The starting design is a nanobody that rests all three CDR loops against a YCII-related domain-containing protein from Leptospira, with CDR3 reaching between a helix and the neighbouring strands.

Target sequence: MMKKYLFLSVGFEKPTQEIMQAWGKWFSSIKDRLADSGGHFAIGREVTRKGTIQLPLDLNSITGYIIVNAENMDQAEEIARNCPIITSLKIFEIMSAKG

Starting nanobody: QVQLVESGGGLVQAGGSLRLSCAASGIILENMHNAWYRQDPGKQRALVARIDMLDKTEYDDSVKGRFTISRDNAKNTVHLQMNSLKPEDTAVYYCNAGDALSAVEYWGQGTQVTVSS

Predicted structure:
């Protein structure tokens, strides 16, 4: 019944006291749903067939991830609703390996 | 106002133990990634131990089996139990708390650990 959803944060902003408290409050509200407590990304590179690209750290960058448990995508979106989103939050259903 | 306040550092002989504590106010540590870093003179801070929001831990190879990170959620504190101390463990130790999805992080002021031979 429960599925796993990858949340990717998009955007970067300098932290302020208000931003810090908003993120803390949101994590408190969803921590019982966490499957992977994730991390904020540091250095990024993109490896392509033509070579390697240094990834920027800006408003369009993917900057962190978590994984949450939810019954379906609608519930995953509900978990994300009060997230203090910078640019956006991308949500992907992680398909289970068939076994 | 957010504060992280370290305590428990000091002078100890090799082979001894210390327990570092980090008390947090203005944030809830269990909703963040928590870590201890060390800083040697003239060097950048280096990760010693980390505990995430799901209590998963990670240690630098030099301290595995000797140091233990733990979090007391009721007291909003994180600890580093340091056993079998060696002179090379001498450093300033910093408490750190950070978010998974944002650049938010906090640092304590540091506590000196000195291990004599």
């Amino acid at each position: 019944m429960m599925k796993k959803y990858l949340f990717l944060s998009v955007g970067f902003e300098k932290p302020t006291q208000e931003i810090m408290q908003a993120w803390g409050k949101w994590f408190s509200s969803i921590k019982d749903r966490l499957a992977d407590s994730g991390g904020h990304f540091a250095i990024g590179r993109e490896v392509t067939r033509k070579g390697t690209i240094q990834l920027p750290l800006d408003l369009n960058s993917i900057t962190g991830y978590i994984i949450v448990n939810a019954e379906n995508m609608d519930q995953a979106e509900e978990i994300a609703r009060n997230c203090p989103i910078i640019t956006s939050l991308k949500i992907f259903e992680i398909m289970s390996a068939k076994g | 106002q957010v504060q992280l306040v370290e305590s428990g550092g000091g002078l100890v002989q090799a082979g001894g133990s210390l327990r570092l504590s980090c008390a947090a106010s203005g944030i809830i540590l269990e909703n963040m990634h928590n870590a201890w870093y060390r800083q040697d003179p003239g060097k950048q801070r280096a990760l010693v131990a980390r505990i995430d929001m799901l209590d998963k831990t990670e240690y630098d190879d030099s301290v595995k089996g000797r140091f233990t990170i733990s979090r007391d959620n009721a007291k909003n504190t994180v600890h580093l139990q340091m056993n079998s101390l060696k002179p090379e463990d001498t450093a300033v130790y910093y408490c750190n708390a950070g978010d998974a999805l944002s650049a938010v992080e906090y640092w304590g002021q540091g506590t000196q650990v000195t291990v004599s031979s």

In CDR3, L101 lies among the target's W23, W26, F27, Y65 and I66, while the loop's backbone hydrogen-bonds to target S9 and H40. Binder H33, D52, M53 and L54 gather around the target loop containing S37, and binder E30 forms a salt bridge with target K31. Numbering is sequential along each chain, not by an antibody scheme.

All structures and outcomes here are computed predictions, not measurements. Each candidate is built on, and compared with, the best design so far, called the incumbent.

The affinity of the first candidate, N31F/H33L in CDR1, is predicted to fall below that of the starting design. F31 keeps the asparagine's contact with target S28 and adds K31, but L33 only grazes target S37 and G38, to which the histidine was hydrogen-bonded. Either mutation could be responsible.

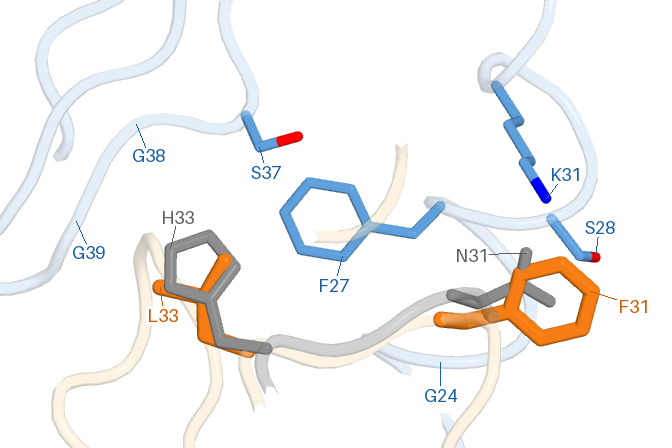
N31F/H33L near target S28, K31 and S37, with old side chains in gray, new ones in orange and target residues in blue. Only one of the repeated predictions is pictured each time, with dashes for its possible hydrogen bonds; the text counts only contacts that most of the models share.

Against the incumbent, L54N in CDR2 is predicted to bind far worse. The leucine lay along target L34, A35, D36 and S37, whereas the asparagine variant cannot be placed reliably. The two side chains are similar in size, which suggests that this stretch of loop prefers a nonpolar cover to an amide.

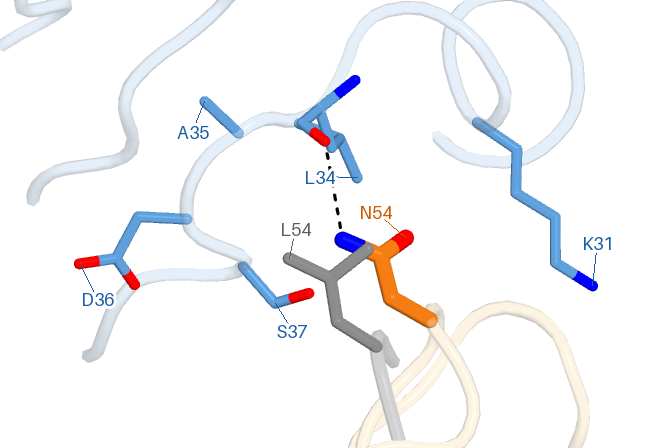
L54N beside target L34, A35, D36 and S37.

Following A100M/S102D in CDR3, the target is expected to be bound far more weakly. A100 sat against target F27 and G39, and binder S102 against target W23; no dependable arrangement emerges for their replacements. Methionine may crowd the site, or aspartate may be costly to strip of water beside an aromatic ring.

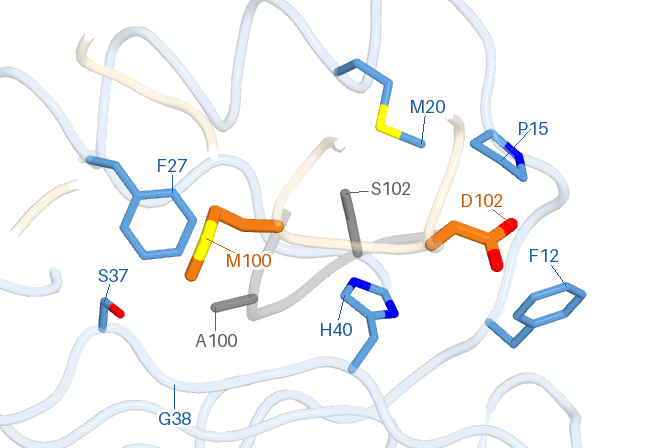
A100M/S102D with target F12, M20, F27 and H40.

The modelled complex bearing L54F/D99E is much looser than the incumbent's. A rigid ring replaces the CDR2 leucine on the target's L34–S37 loop, and the CDR3 acid beside target F27 grows by one carbon. Both add bulk, but without a trustworthy structure a clash remains conjecture.

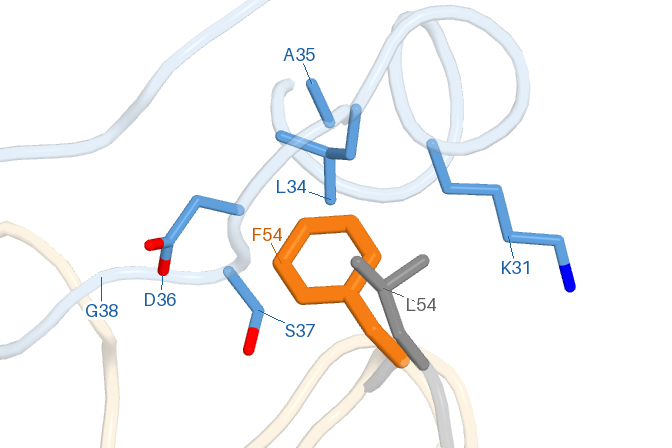
L54F, with the variant laid onto the earlier design's pose, near target K31 and L34 through G38.

With N31Q/L101D, predicted affinity drops sharply, and the binding geometry becomes uncertain. N31Q merely lengthens an amide that touched target S28. L101D is the likelier culprit, since it puts a charge where leucine nestled among target W23, W26, F27 and I66, though the pairing prevents a firm assignment.

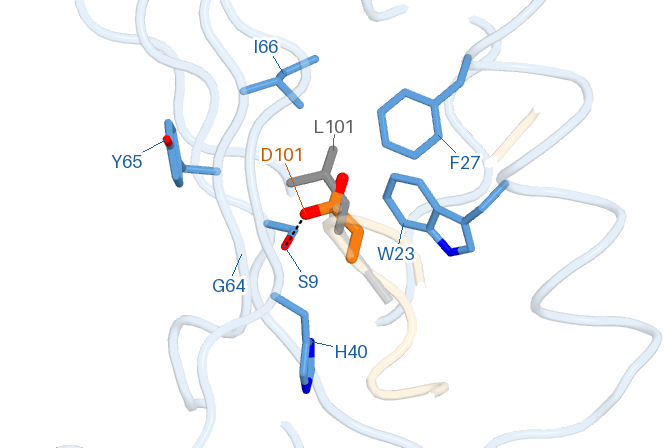
L101D among target S9, W23, F27, Y65 and I66.

The CDR3 double mutation D99F/A100P strengthens predicted binding and gives a new incumbent. Where the aspartate touched only target F27, F99 spreads across M20, W23, G24 and F27 of the target helix. P100 preserves the alanine's contacts, including the backbone hydrogen bond with target H40, and adds target S37, G38 and I66.

An aromatic ring suits a helix face where glycine leaves room among large nonpolar side chains. Proline restricts a loop's motion while its carbonyl remains free to accept a hydrogen bond. Either effect, or both, may account for the gain.

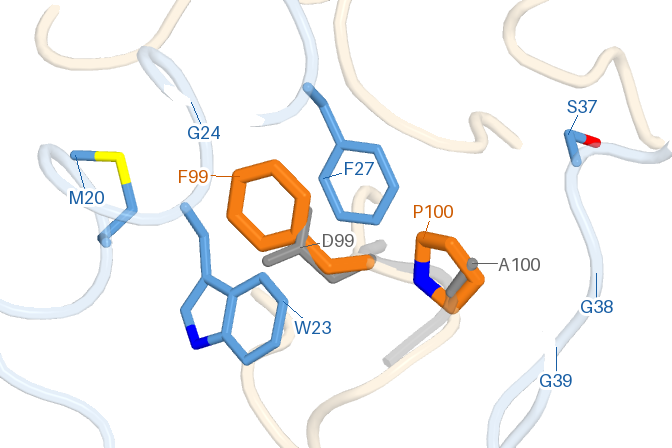
D99F/A100P against target M20, W23, G24, F27 and S37 through G39.

The computed affinity of the D52A/L54M candidate sinks below the incumbent's. In CDR2, M54 covers much the same target loop as leucine did, but A52 cannot make the aspartate's hydrogen bond to target S37. Binder H33 also loses its bond to that serine's side chain, while gaining one to the backbone of target G38. Poorer polar pairing around the serine is a plausible cause, although the methionine may contribute.

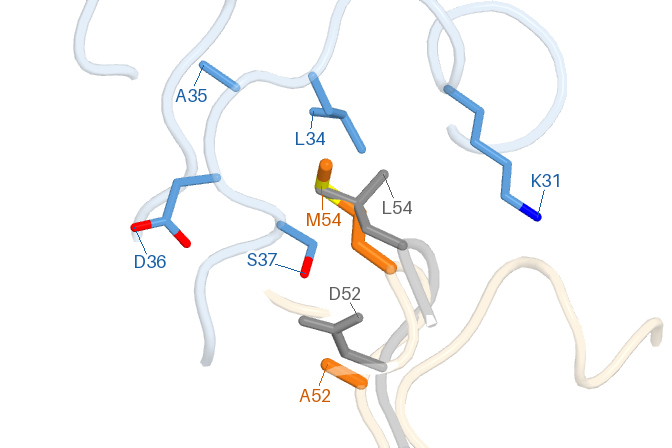
D52A/L54M beside target L34 through S37.

Compared with the incumbent, G26A is predicted to bind about equally well. This CDR1 glycine had no persistent contact, and the added methyl group only brushes target Q21. The incumbent stands.

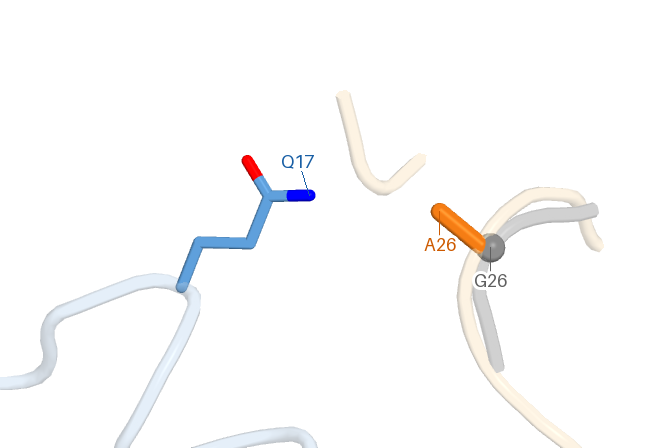
G26A with target Q17.

After N31L/S102H, the target is expected to be held less well. L31 touches target S28 just as asparagine did. H102 retains the serine's contact with target W23, reaches I86 and forms a backbone hydrogen bond to S9. These apparent gains do not explain the decline, a reminder that added contacts need not be favorable overall.

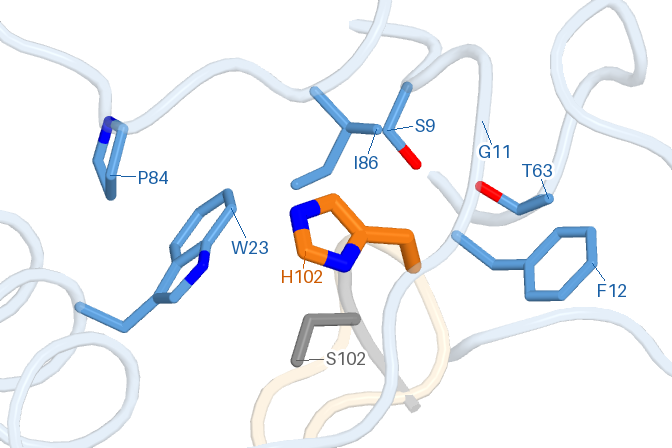
S102H near target S9, W23 and I86.

The complex carrying L54S/V104D is predicted to be looser than the incumbent's. S54 gives up the leucine's hold on the target loop, and its neighbour M53 loses touch with target S37. In CDR3, D104 keeps the valine's contact with target P15 but not with M20. The loss at position 54 agrees with the L54N result, although the new charge may also carry a cost.

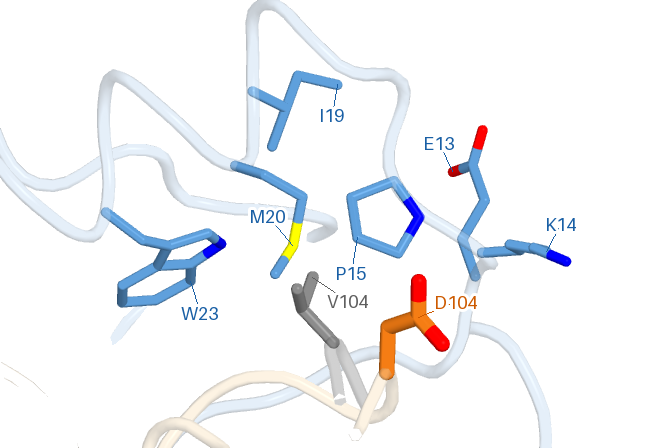
V104D near target E13, P15 and M20.

With I27V, affinity is expected to stay about level. Neither isoleucine nor the shorter valine makes a lasting target contact from this CDR1 position, and the mutation is not retained.

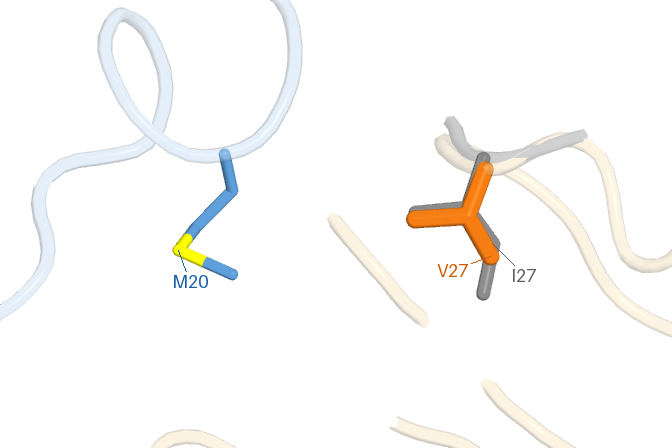
I27V with target M20.

The CDR1 mutation H33M leaves predicted binding essentially as it is, so histidine stays. Methionine lies against target S37 without the histidine's hydrogen bonds, while binder M53 gains a backbone hydrogen bond to that serine. The histidine's bonds therefore seem dispensable, at least when the replacement stays in contact and a neighbour can compensate.

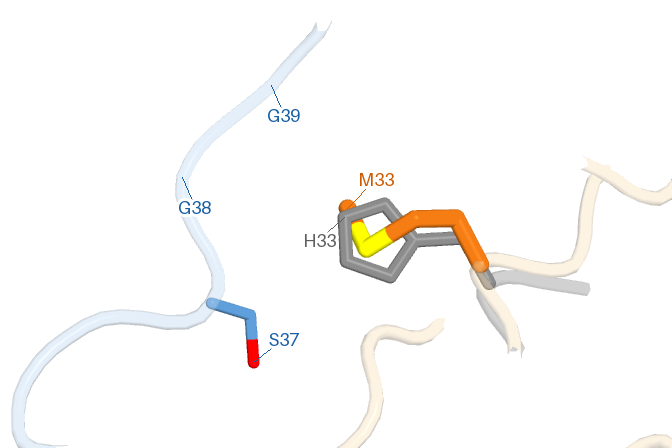
H33M beside target S37, G38 and G39.

The predicted affinity of the V104S candidate rises above the incumbent's, and this design takes over. Valine touched target P15 and M20; serine touches only M20. Nearby, however, binder S102 gains a hydrogen bond to target W23, and binder A103 recovers a contact with target F12 that was lost with D99F/A100P. The benefit appears indirect, with a small, neutral side chain perhaps letting the rest of CDR3 settle.

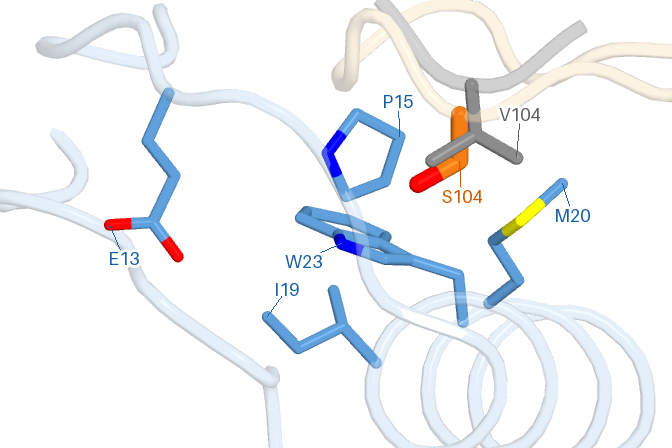
V104S near target P15, M20 and W23.

Relative to this incumbent, I27N/S104F is predicted to bind worse. Binder position 27 still lacks a stable contact, while F104 leaves target M20 for F12, E13, K14 and P15. Contacts shift elsewhere too, and the salt bridge from binder E30 to target K31 disappears. The large ring may be displacing the nanobody, though an effect of asparagine on the shape of CDR1 cannot be excluded.

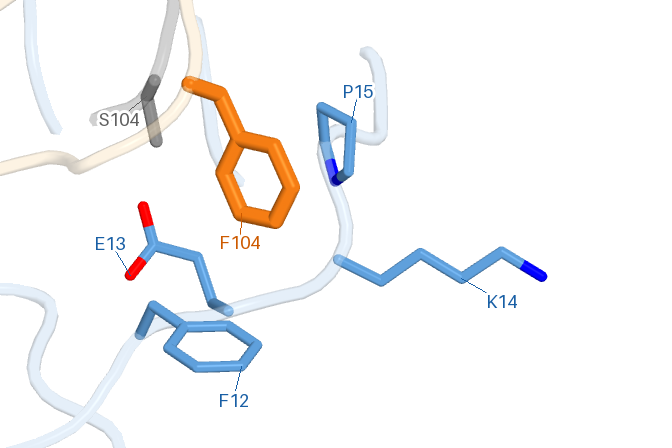
S104F, with the old binder laid onto the new pose, beside target F12 through P15.

Following H33A/L101P, the target is expected to be bound far less well. A33 no longer reaches target S37. P101 still meets target W23, F27 and I66, but loses W26, G64, Y65 and S9, including the backbone hydrogen bond to the last. Two parts of the interface are thinned at once, which may explain the size of the fall.

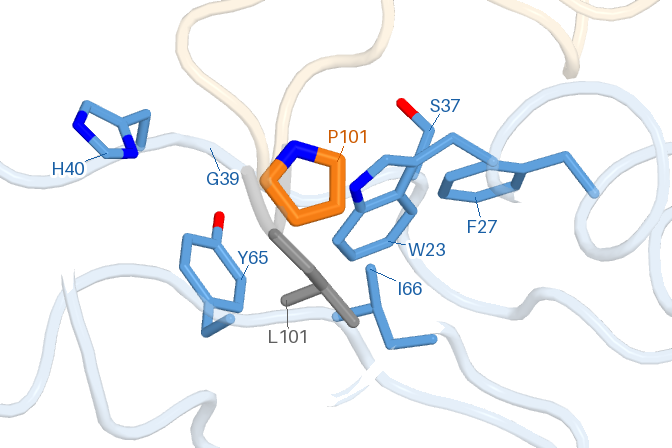
L101P with target W23, F27, H40, Y65 and I66.

The modelled complex bearing G26A/Y106I is tighter than the incumbent's, and both mutations are carried forward. Their own contacts are unchanged: A26 keeps a backbone hydrogen bond to target Q21 that glycine had by now acquired, and I106, in CDR3, meets target M20 as tyrosine did. What is new is that the binder's framework residue V2 lies against target Q17 and Q21, with a backbone hydrogen bond to Q17.

Replacing the bulky tyrosine may let the nanobody's N-terminus approach the helix. G26A alone made little difference, but in an earlier background, so the credit cannot go securely to Y106I.

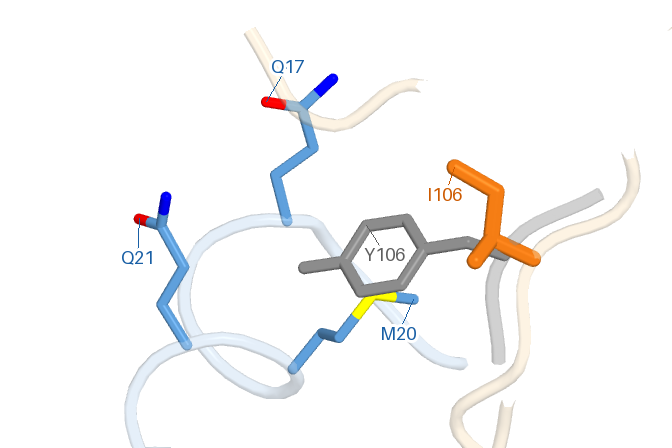
Y106I near target Q17, M20 and Q21.

With L101P alone, predicted affinity decreases. Proline keeps the backbone hydrogen bond to target S9 this time, yet again fails to reach target W26, G64 and Y65. Its compact ring probably underfills the pocket that leucine occupies, and may also strain the loop. The steeper fall with H33A/L101P hints that H33A had a cost of its own, although the backgrounds differ.

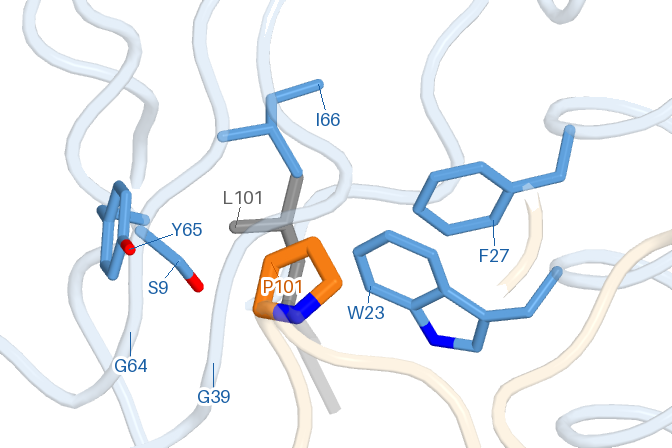
L101P among target S9, W23, F27, G64, Y65 and I66.

The CDR1 mutation I28D leaves predicted binding about the same and is not adopted. Neither residue engages the target consistently, which probably explains why so large a change in chemistry is tolerated.

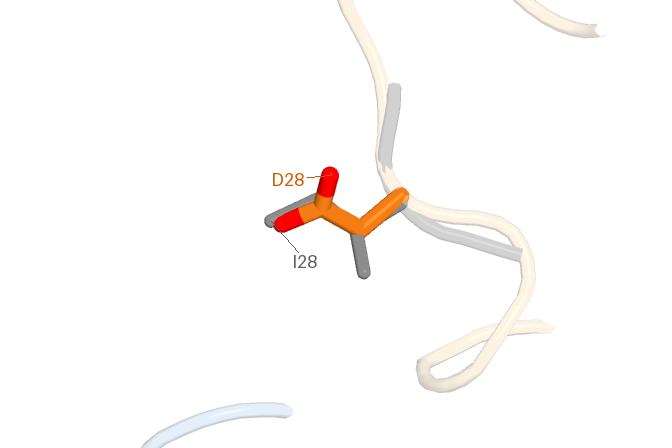
I28D, with no target residue close enough to be drawn.

The best design overall carries G26A/D99F/A100P/V104S/Y106I. It is predicted to bind far better than the starting nanobody, and its interface is modelled with confidence.

Final nanobody: QVQLVESGGGLVQAGGSLRLSCAASAIILENMHNAWYRQDPGKQRALVARIDMLDKTEYDDSVKGRFTISRDNAKNTVHLQMNSLKPEDTAVYYCNAGFPLSASEIWGQGTQVTVSS

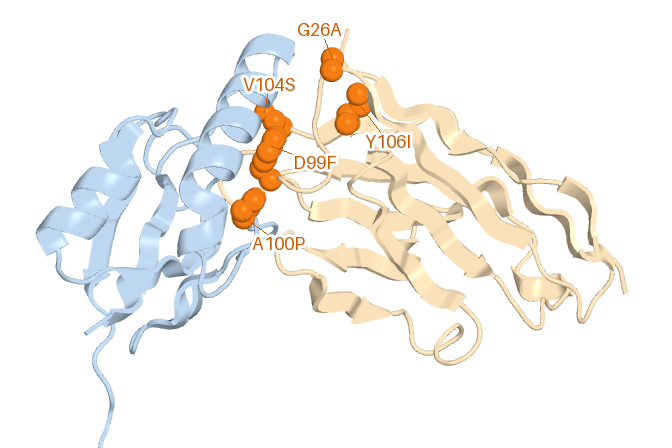
The whole final complex, with the target in pale blue, the binder in pale orange and the side chains that differ from the start as orange spheres.

The predictions favor a binder whose CDR3 fills the nonpolar space between the target's helix and strands while hydrogen-bonding through its backbone to target S9 and H40. Leucine at binder position 101 is the centre of that fit, supported by the pairing of an aromatic ring at 99 with proline at 100. Small, neutral serines suit 102 and 104, and isoleucine at 106 together with alanine at 26 accompanies added contact near target Q17 and Q21. On the target's L34–S37 loop, the favored binder residues are leucine at 54, a hydrogen-bonding aspartate at 52, and histidine or methionine at 33 to keep contact with the serine. The salt bridge from binder E30 to target K31 also appears worth preserving.

The clearest things to avoid are a polar replacement for binder L54 and proline in place of L101. Acidic residues at 101, 102 or 104, a bulky ring at 104 and alanine at 33 are also suspect, although each appears only alongside another mutation. Reaching more of the target is not enough in itself: the predictions favor side chains that fit their own site while leaving the central CDR3 contacts intact.